The target was a lipoyl-binding domain-containing protein from Brevibacillus, or possibly one domain of it. Its site was a patch of strands and loops, bound in the model by an antibody Fv.

Target sequence: MGLRYDVISPFAGAIERILFRTGERVHEGEVIFTLVDGQKSIDILAPVSGIIDAVEVERGDLVIASMILASIMLRYECERT

Starting design: VH: EVQLVQSGAEVKKPGASVKVSCKASGYTFTDYLMHWVRQAPGQGLEWIGYIRPLAGYTTYRRKFQGRVTMTADTSTSTVYMELSSLRSEDTAVYYCARLYKDAFDNLIMDYWGQGTLVTVSS VL: DVQVTQSPSSLSASVGDRVTITCRSSQSILDSDGYNYLSWYLHKPGKAPQLLIYEVSNRASGVPDRFSGSGSGTDFTLTISSLQPEDFATYYCQQDDWDDLTFGQGTKVEIK

Backbone model:
């Protein structure tokens, strides 16, 4: 069991796309979700590198600011190179 | 019924580029990473990198960074690997290989393409 | 960068023999989650590689139980308990060092 990091929505909106699923590797700065607020599409980026441990939302879900969208099990890339 | 079908053999001169295709069928293309691995004559297997077809994100082995580009076309379920600035030591059979989904946090490969021979000679 | 080295480079054996192949990494590959990400592949000339073992000791789907894996940290072993005619091939170990996958140089198993 490694450290977990929550991926939080910064804004209210509707989930447009989900680009990762549970068990997949993600690198810091990659887009995990897109969120639509009116006609604006907002990218929700991975805050850390790791493995997607859980995805808590589905496409079309309405979310609010600070809502947890996913969790990442933390990995230290520089320690493994 | 999973199949990965690669493009045909290529002969290239040093300094040129090659683009190898890998067409997938029998599964949901965007659900699986696609790796590229090569084997030079008389040598073992060498991993090049992978692509996530859904988002187009790539990870390349450091040795190939700057010379390799992987892309995916979800409309045709096809991945491409382009290797530039070819040298004679790039002569190899190039394989695409799909991620084995049954393992959490693993980069292992269960279905492989038939291989594409790329020959670099002057 | 983690290097993996196989031993022996080649061996000759008869049908029914017990065969052991080792894979040694240059540094421990035990991940912080307690797992070693090491796998074994079989490769025959003119054919694509075939996954045998993942995460040290788990057999991939359809792989006969005569194939087994063991080890931890730096030393890993593939064992074929009773060699069959279809098992004459080259075997590769592969480690995964967080998106830097490295194969061993291979072990060729030949008929005696």
């Amino acid at each position: 069991m490694g450290l977990r990091y929550d991926v939080i929505s910064p804004f209210a909106g509707a989930i447009e796309r989900i680009l990762f699923r549970t068990g997949e590797r993600v690198h810091e700065g990659e887009v995990i979700f897109t969120l639509v607020d009116g006609q604006k599409s907002i990218d929700i980026l991975a805050p850390v590198s790791g493995i997607i441990d859980a995805v808590e939302v589905e496409r079309g879900d309405l979310v609010i600011a600070s809502m947890i969208l996913a969790s990442i099990m933390l990995r230290y890339e520089c320690e493994r190179t | 019924e999973v199949q990965l079908v690669q493009s045909g053999a290529e002969v290239k001169k040093p300094g040129a580029s090659v683009k190898v295709s890998c067409k997938a069928s029998g599964y949901t293309f965007t659900d699986y990473l696609m790796h590229w691995v090569r084997q030079a004559p008389g040598q073992g297997l060498e991993w090049i990198g992978y692509i996530r077809p859904l988002a187009g994100y790539t990870t390349y082995r450091r040795k190939f960074q700057g010379r390799v580009t992987m892309t995916a076309d979800t409309s045709t379920s096809t991945v491409y690997m382009e290797l530039s600035s070819l040298r004679s030591e790039d002569t190899a059979v190039y394989y695409c290989a799909r991620l084995y989904k049954d393992a959490f946090d693993n980069l292992i490969m269960d279905y492989w393409g038939q291989g594409t021979l790329v020959t670099v000679s002057s | 960068d983690v290097q993996v080295t196989q031993s022996p480079s080649s061996l000759s054996a008869s049908v029914g023999d017990r065969v052991t192949i080792t894979c040694r990494s240059s540094q421990s590959i035990l991940d912080s989650d307690g797992y070693n990400y090491l796998s074994w592949y079989l490769h025959k000339p003119g054919k694509a590689p075939q996954l045998l073992i993942y995460e040290v000791s788990n057999r991939a789907s359809g792989v006969p139980d005569r194939f087994s894996g063991s080890g931890s940290g730096t030393d890993f072993t593939l064992t074929i308990s009773s060699l069959q005619p279809e098992d004459f091939a080259t075997y590769y170990c592969q480690q995964d060092d967080w998106d830097d996958l490295t194969f061993g140089q291979g072990t060729k198993v030949e008929i005696k």

At the start, target R25 and R75 formed salt bridges with several antibody aspartates, while target L19, F20 and I51 offered nonpolar packing. Below, antibody residues are marked heavy-chain or light-chain and numbered sequentially along each chain; unmarked residues belong to the target. All structures and outcomes reflect computed predictions of the interface, not laboratory measurements.

The first design, heavy-chain A55->S/K101->F with light-chain Y35->F, was predicted to bind about as well as the start, which remained the working design. The heavy-chain phenylalanine removed a positive charge near R21 but only grazed G23. The pose shifted, and contacts gained may have balanced those lost.

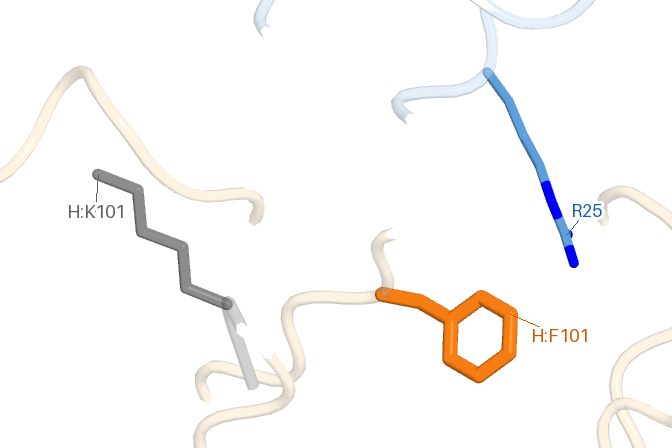
Heavy-chain K101->F and target R25 in the new pose, with the old side chain gray, the new one orange and the target blue. Only one of the repeated predictions is pictured each time, with dashes for its possible hydrogen bonds; some don't hold up in repeat predictions, and the text doesn't count them.

Heavy-chain Y50->F with light-chain D99->I gave a large predicted loss. Light-chain D99 had formed a salt bridge with R25 and a hydrogen bond to H27, neither of which an isoleucine side chain can make. That is a plausible cause, but no reliable pose emerged to check it.

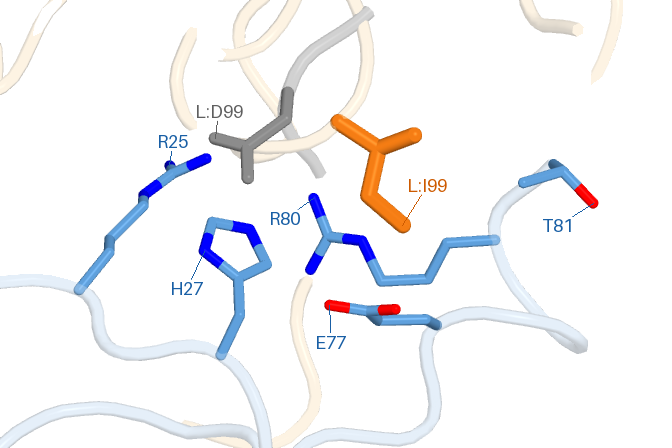
Light-chain D99->I overlaid on the earlier pose, with target R25 and H27.

Heavy-chain L107->E with light-chain D99->E was predicted to bind far worse and could not be placed confidently. Both original residues had contacted R25. Adding negative charge near this arginine was not enough, perhaps because leucine's packing or aspartate's shorter reach mattered.

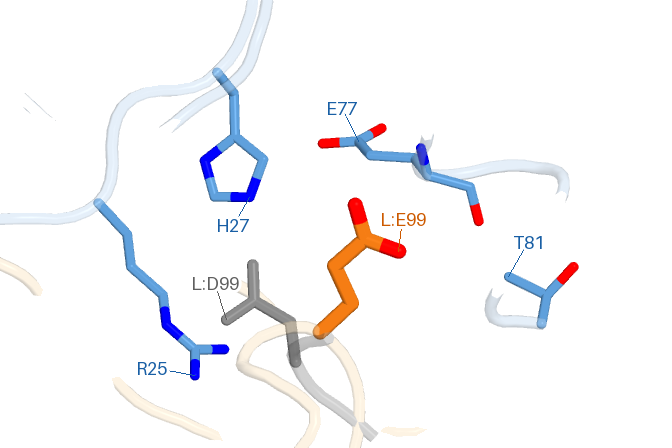
Light-chain D99->E overlaid on the earlier pose, with target R25 and H27.

Heavy-chain L99->M with light-chain D33->N produced a large predicted gain and became the working design. Light-chain position 33, in CDR-L1, exchanged a salt bridge with R75 for packing against M73 and hydrogen bonds to the G2 and L74 backbones. Unlike aspartate, asparagine can donate such bonds through its side chain. Neighboring light-chain S32 also gained a backbone bond with Y76. The new methionine only brushed E24, though its contribution could not be separated.

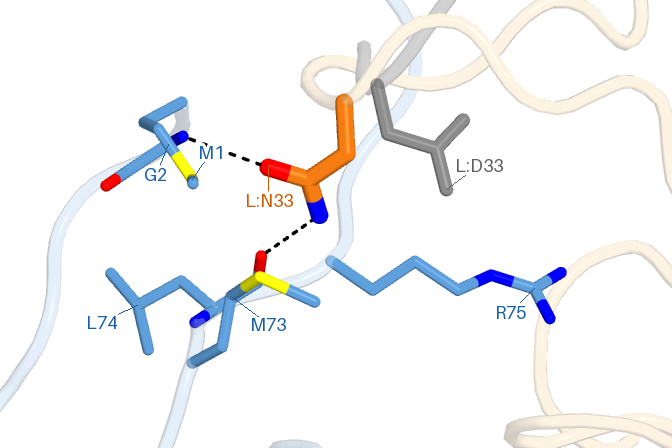
Light-chain D33->N with target G2, M73, L74 and R75.

For heavy-chain Y50->E/Y57->D with light-chain N33->V, the predicted effect was strongly negative. No dependable pose resulted, but the mutations removed both the light-chain amide and the heavy-chain Y57 ring, which had rested against F20 and E30.

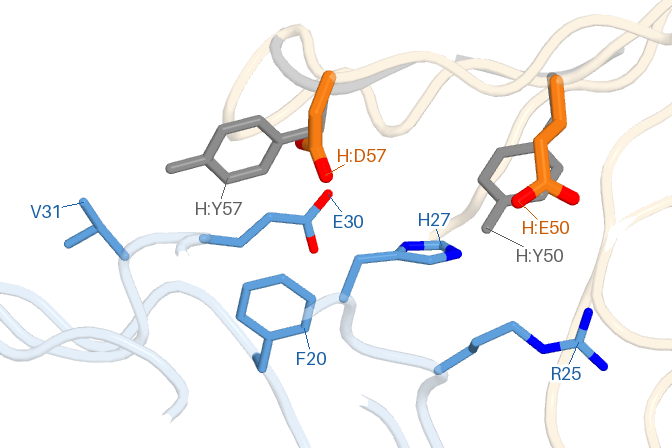
Heavy-chain Y50->E/Y57->D on the earlier pose, with target F20, H27 and E30.

Heavy-chain L54->I/Y57->F with light-chain S32->I was predicted to bind worse. Heavy-chain position 54 still packed against L19, but the other mutations deleted hydroxyls that had bonded to the V31 and Y76 backbones. Broader packing by the light-chain isoleucine apparently did not compensate.

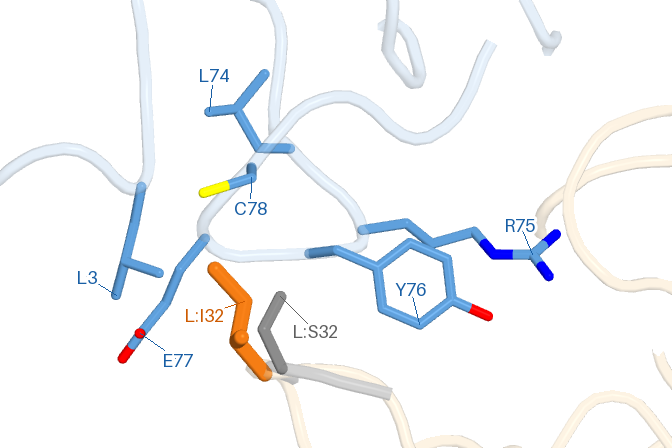
Light-chain S32->I with target L3, R75, Y76 and E77.

Heavy-chain D31->S with light-chain I29->L/N33->D brought a large predicted loss and an uncertain pose. Heavy-chain D31 had paired with R21, while light-chain I29 had no consistent contact. Losing that charge pair or the asparagine's bonds seemed the likelier explanation.

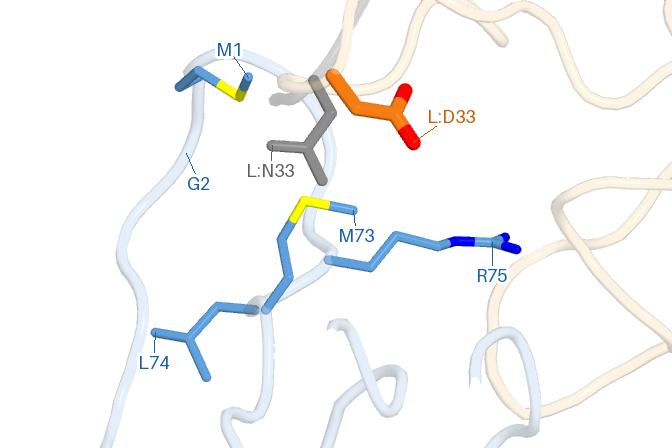
Light-chain N33->D on the earlier pose, with target G2, M73 and L74.

Heavy-chain D105->F/L107->V with light-chain W98->F was predicted to bind much worse. Heavy-chain position 105 lost all steady contact, including salt bridges to R25 and R75, and the shorter valine scarcely reached R25. The light-chain phenylalanine still packed broadly, suggesting that the damage lay mainly in CDR-H3.

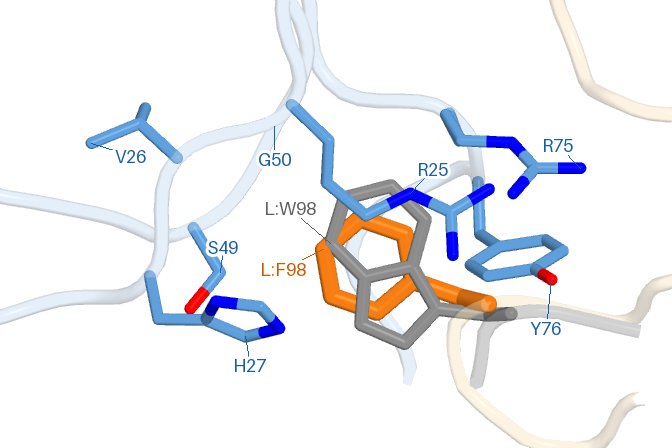
Light-chain W98->F with target R25, H27, G50 and R75.

Heavy-chain Y57->F with light-chain S32->I, this time with heavy-chain L54 intact, had a negative predicted effect. Both hydroxyl bonds disappeared again, as did the salt bridge from light-chain D31 to R75. The pair was therefore unfavorable even without heavy-chain L54->I.

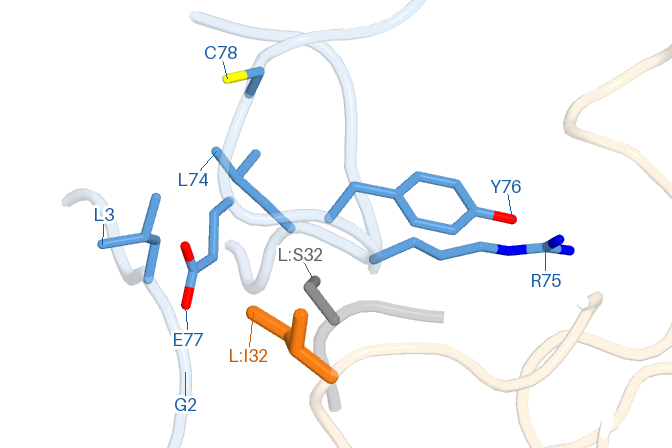
Light-chain S32->I with target G2, R75, Y76 and E77.

Light-chain S32->G/D96->E/D99->T led to a large predicted loss, with no trustworthy pose. The serine had bonded to Y76, and both aspartates had paired with R25. Removing one carboxylate and lengthening the other side chain may have disrupted this acidic cluster in CDR-L3.

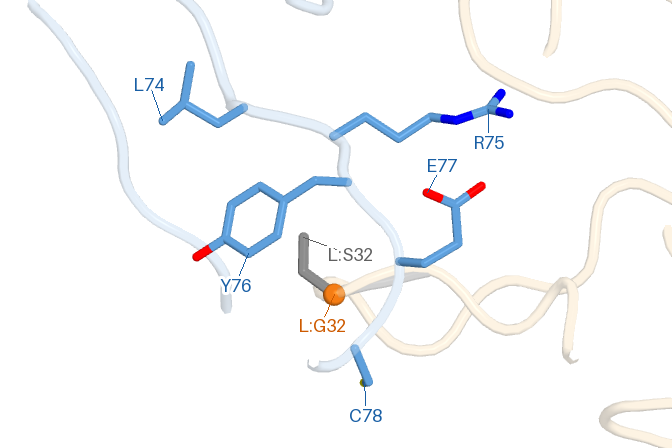
Light-chain S32->G on the earlier pose, with target R75 and Y76.

Light-chain D31->L/W98->Y was predicted to bind worse. The tyrosine added hydrogen bonds to the V26 and G50 backbones, but leucine gave up the salt bridge to R75. Nearby CDR-L1 contacts with M73 and Y76 also vanished, and together these losses probably outweighed the new bonds.

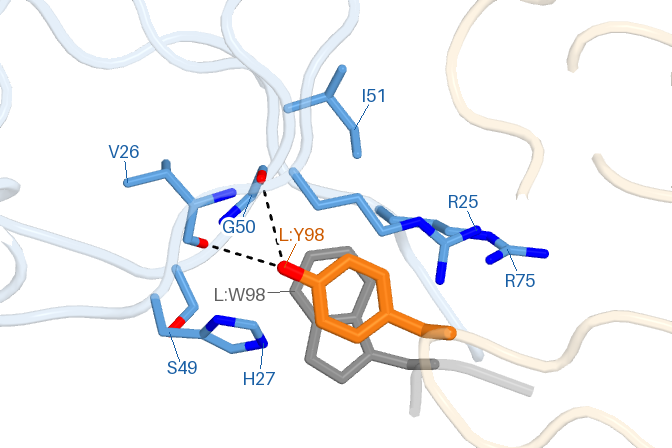
Light-chain W98->Y with target R25, V26, G50 and R75.

The predicted effect of heavy-chain D31->S/F104->S with light-chain D96->E was strongly negative. Heavy-chain F104 had covered G23, I51 and M73, a nonpolar surface too broad for serine. The other mutations altered arginine partners, however, and without a reliable pose the cause stayed open.

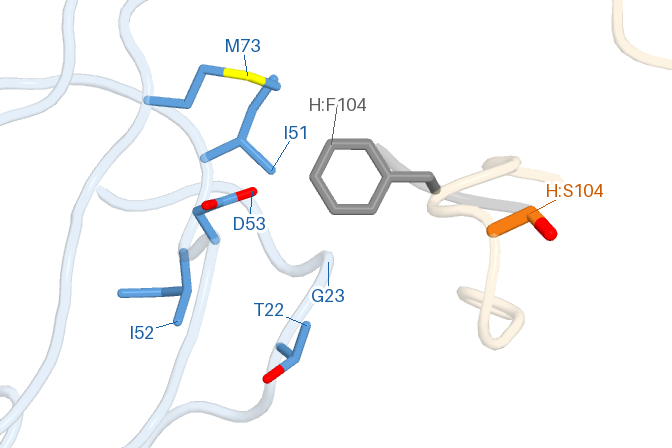
Heavy-chain F104->S on the earlier pose, with target G23, I51 and M73.

Heavy-chain D31->W/M99->R was predicted to bind far worse, and its placement was unresolved. It removed the acid paired with R21 and added a positive charge. Although the methionine had lain near E24, the combined change probably suited this arginine-rich site poorly.

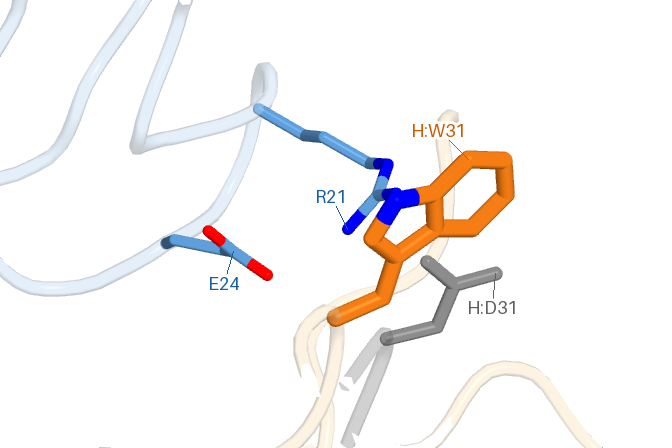
Heavy-chain D31->W on the earlier pose, with target R21 and E24.

Heavy-chain T59->H with light-chain N33->V gave a large predicted loss. Histidine gained packing against H27, and valine against M1 and G2, but the hydrogen bonds to the G2 and L74 backbones were gone. Exposed backbone there seemed to prefer a polar partner.

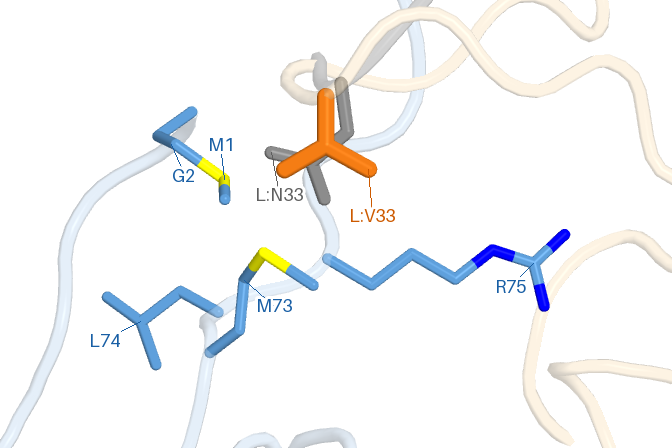
Light-chain N33->V with target M1, G2, M73 and L74.

Heavy-chain D31->S/Y57->F was predicted to bind much worse, with no convincing pose. These small changes removed the charge facing R21 and the hydroxyl bonded to the V31 backbone. Both mutations had appeared in earlier losses, though neither had been tested alone.

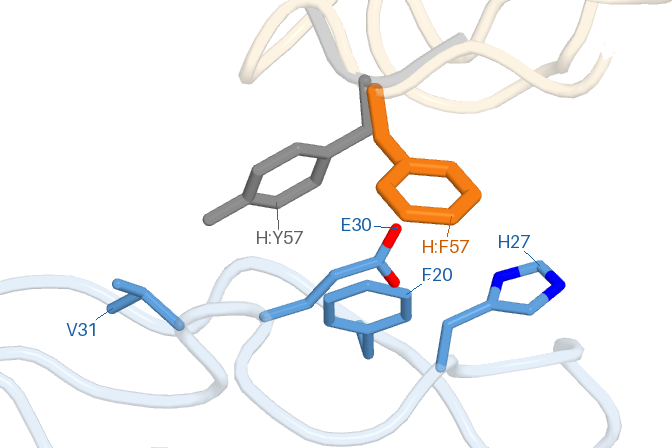
Heavy-chain Y57->F on the earlier pose, with target F20, E30 and V31.

For heavy-chain Y57->W with light-chain N33->Y, the predicted loss was large. Tryptophan lay against H27 and E30, and the new tyrosine against M73, but neither kept its predecessor's bonds to the target backbone. Heavy-chain D31 also lost its bridge to R21. Bulk appeared to be a poor substitute for these polar contacts.

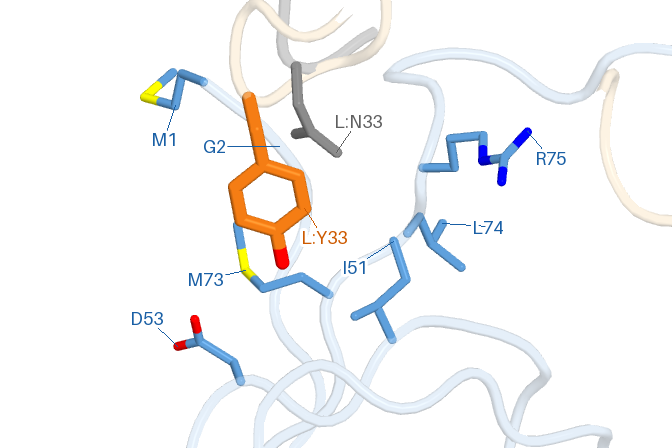
Light-chain N33->Y with target G2, I51, M73 and L74.

Heavy-chain L54->I/A55->S/K101->E was predicted to bind far better and became the working design. Where lysine had sat unfavorably near R21, glutamate formed a salt bridge with R25 and bonded to its backbone, despite lying near acidic E24. The isoleucine kept its L19 packing and gained a bond from its backbone to R17, while the serine made only glancing contact. As the pose shifted, heavy-chain Y100 bonded to R21 and heavy-chain D31 lost its salt bridge. Glutamate seemed the likeliest contributor, since the design with phenylalanine there had brought no gain, but it was not isolated.

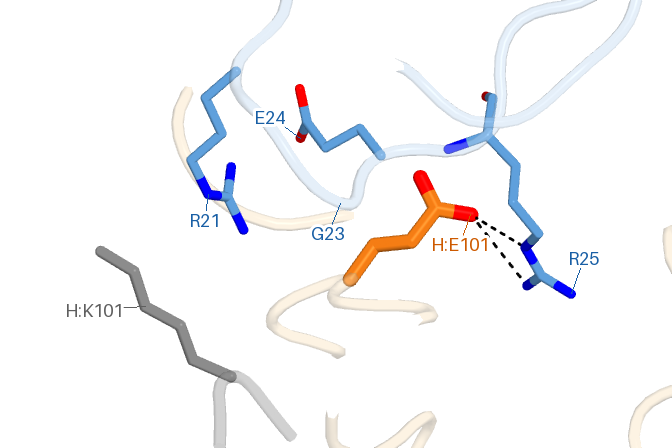
Heavy-chain K101->E in the new pose, with target R21, E24 and R25.

Heavy-chain Y100->R/E101->T with light-chain N33->D had a strongly negative predicted effect. Arginine replaced a hydrogen bond and packing at R21 with a like charge, threonine barely reached R25, and aspartate lost the M73 contact. All three plausibly contributed.

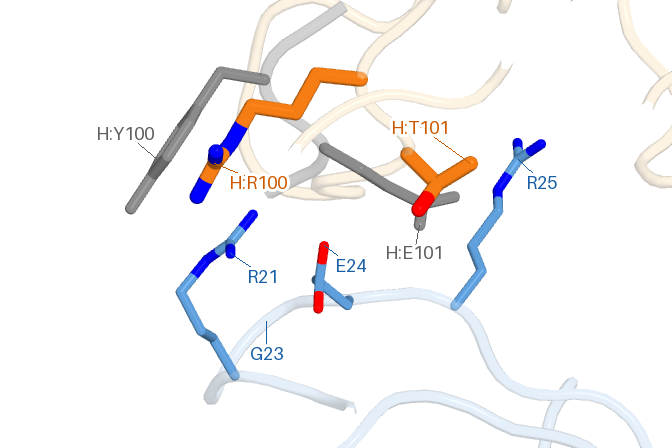
Heavy-chain Y100->R/E101->T with target R21, G23, E24 and R25.

The best design overall carried heavy-chain L54->I/A55->S/L99->M/K101->E and light-chain D33->N. It was predicted to bind far better than the start, with a confidently modelled interface.

Final design: VH: EVQLVQSGAEVKKPGASVKVSCKASGYTFTDYLMHWVRQAPGQGLEWIGYIRPISGYTTYRRKFQGRVTMTADTSTSTVYMELSSLRSEDTAVYYCARMYEDAFDNLIMDYWGQGTLVTVSS VL: DVQVTQSPSSLSASVGDRVTITCRSSQSILDSNGYNYLSWYLHKPGKAPQLLIYEVSNRASGVPDRFSGSGSGTDFTLTISSLQPEDFATYYCQQDDWDDLTFGQGTKVEIK

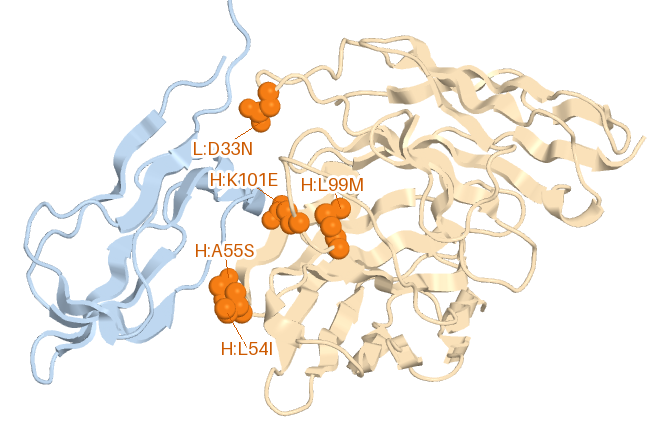
The final complex, with the target pale blue, the antibody pale orange and the mutated side chains as orange spheres.

The predictions favored acidic side chains facing the target's arginines: in the final pose, heavy-chain E101 and light-chain D96 paired with R25, and light-chain D97 with R75. They also favored keeping large nonpolar or aromatic residues around those charges, with heavy-chain L107 and light-chain W98 against R25, heavy-chain Y100 against R21, and heavy-chain F104 over I51 and M73. Heavy-chain Y57 and light-chain D99 supplied hydrogen bonds to H27. Small, neutral polar residues were preferred at light-chain positions 32 and 33, although the asparagine finally retained only its M73 packing.

The changes to avoid were adding positive charge near R21, removing or lengthening the CDR-L3 aspartates that faced R25, and trading hydrogen-bonding groups for nonpolar bulk. Because every design combined mutations, these preferences remained inferences about individual positions.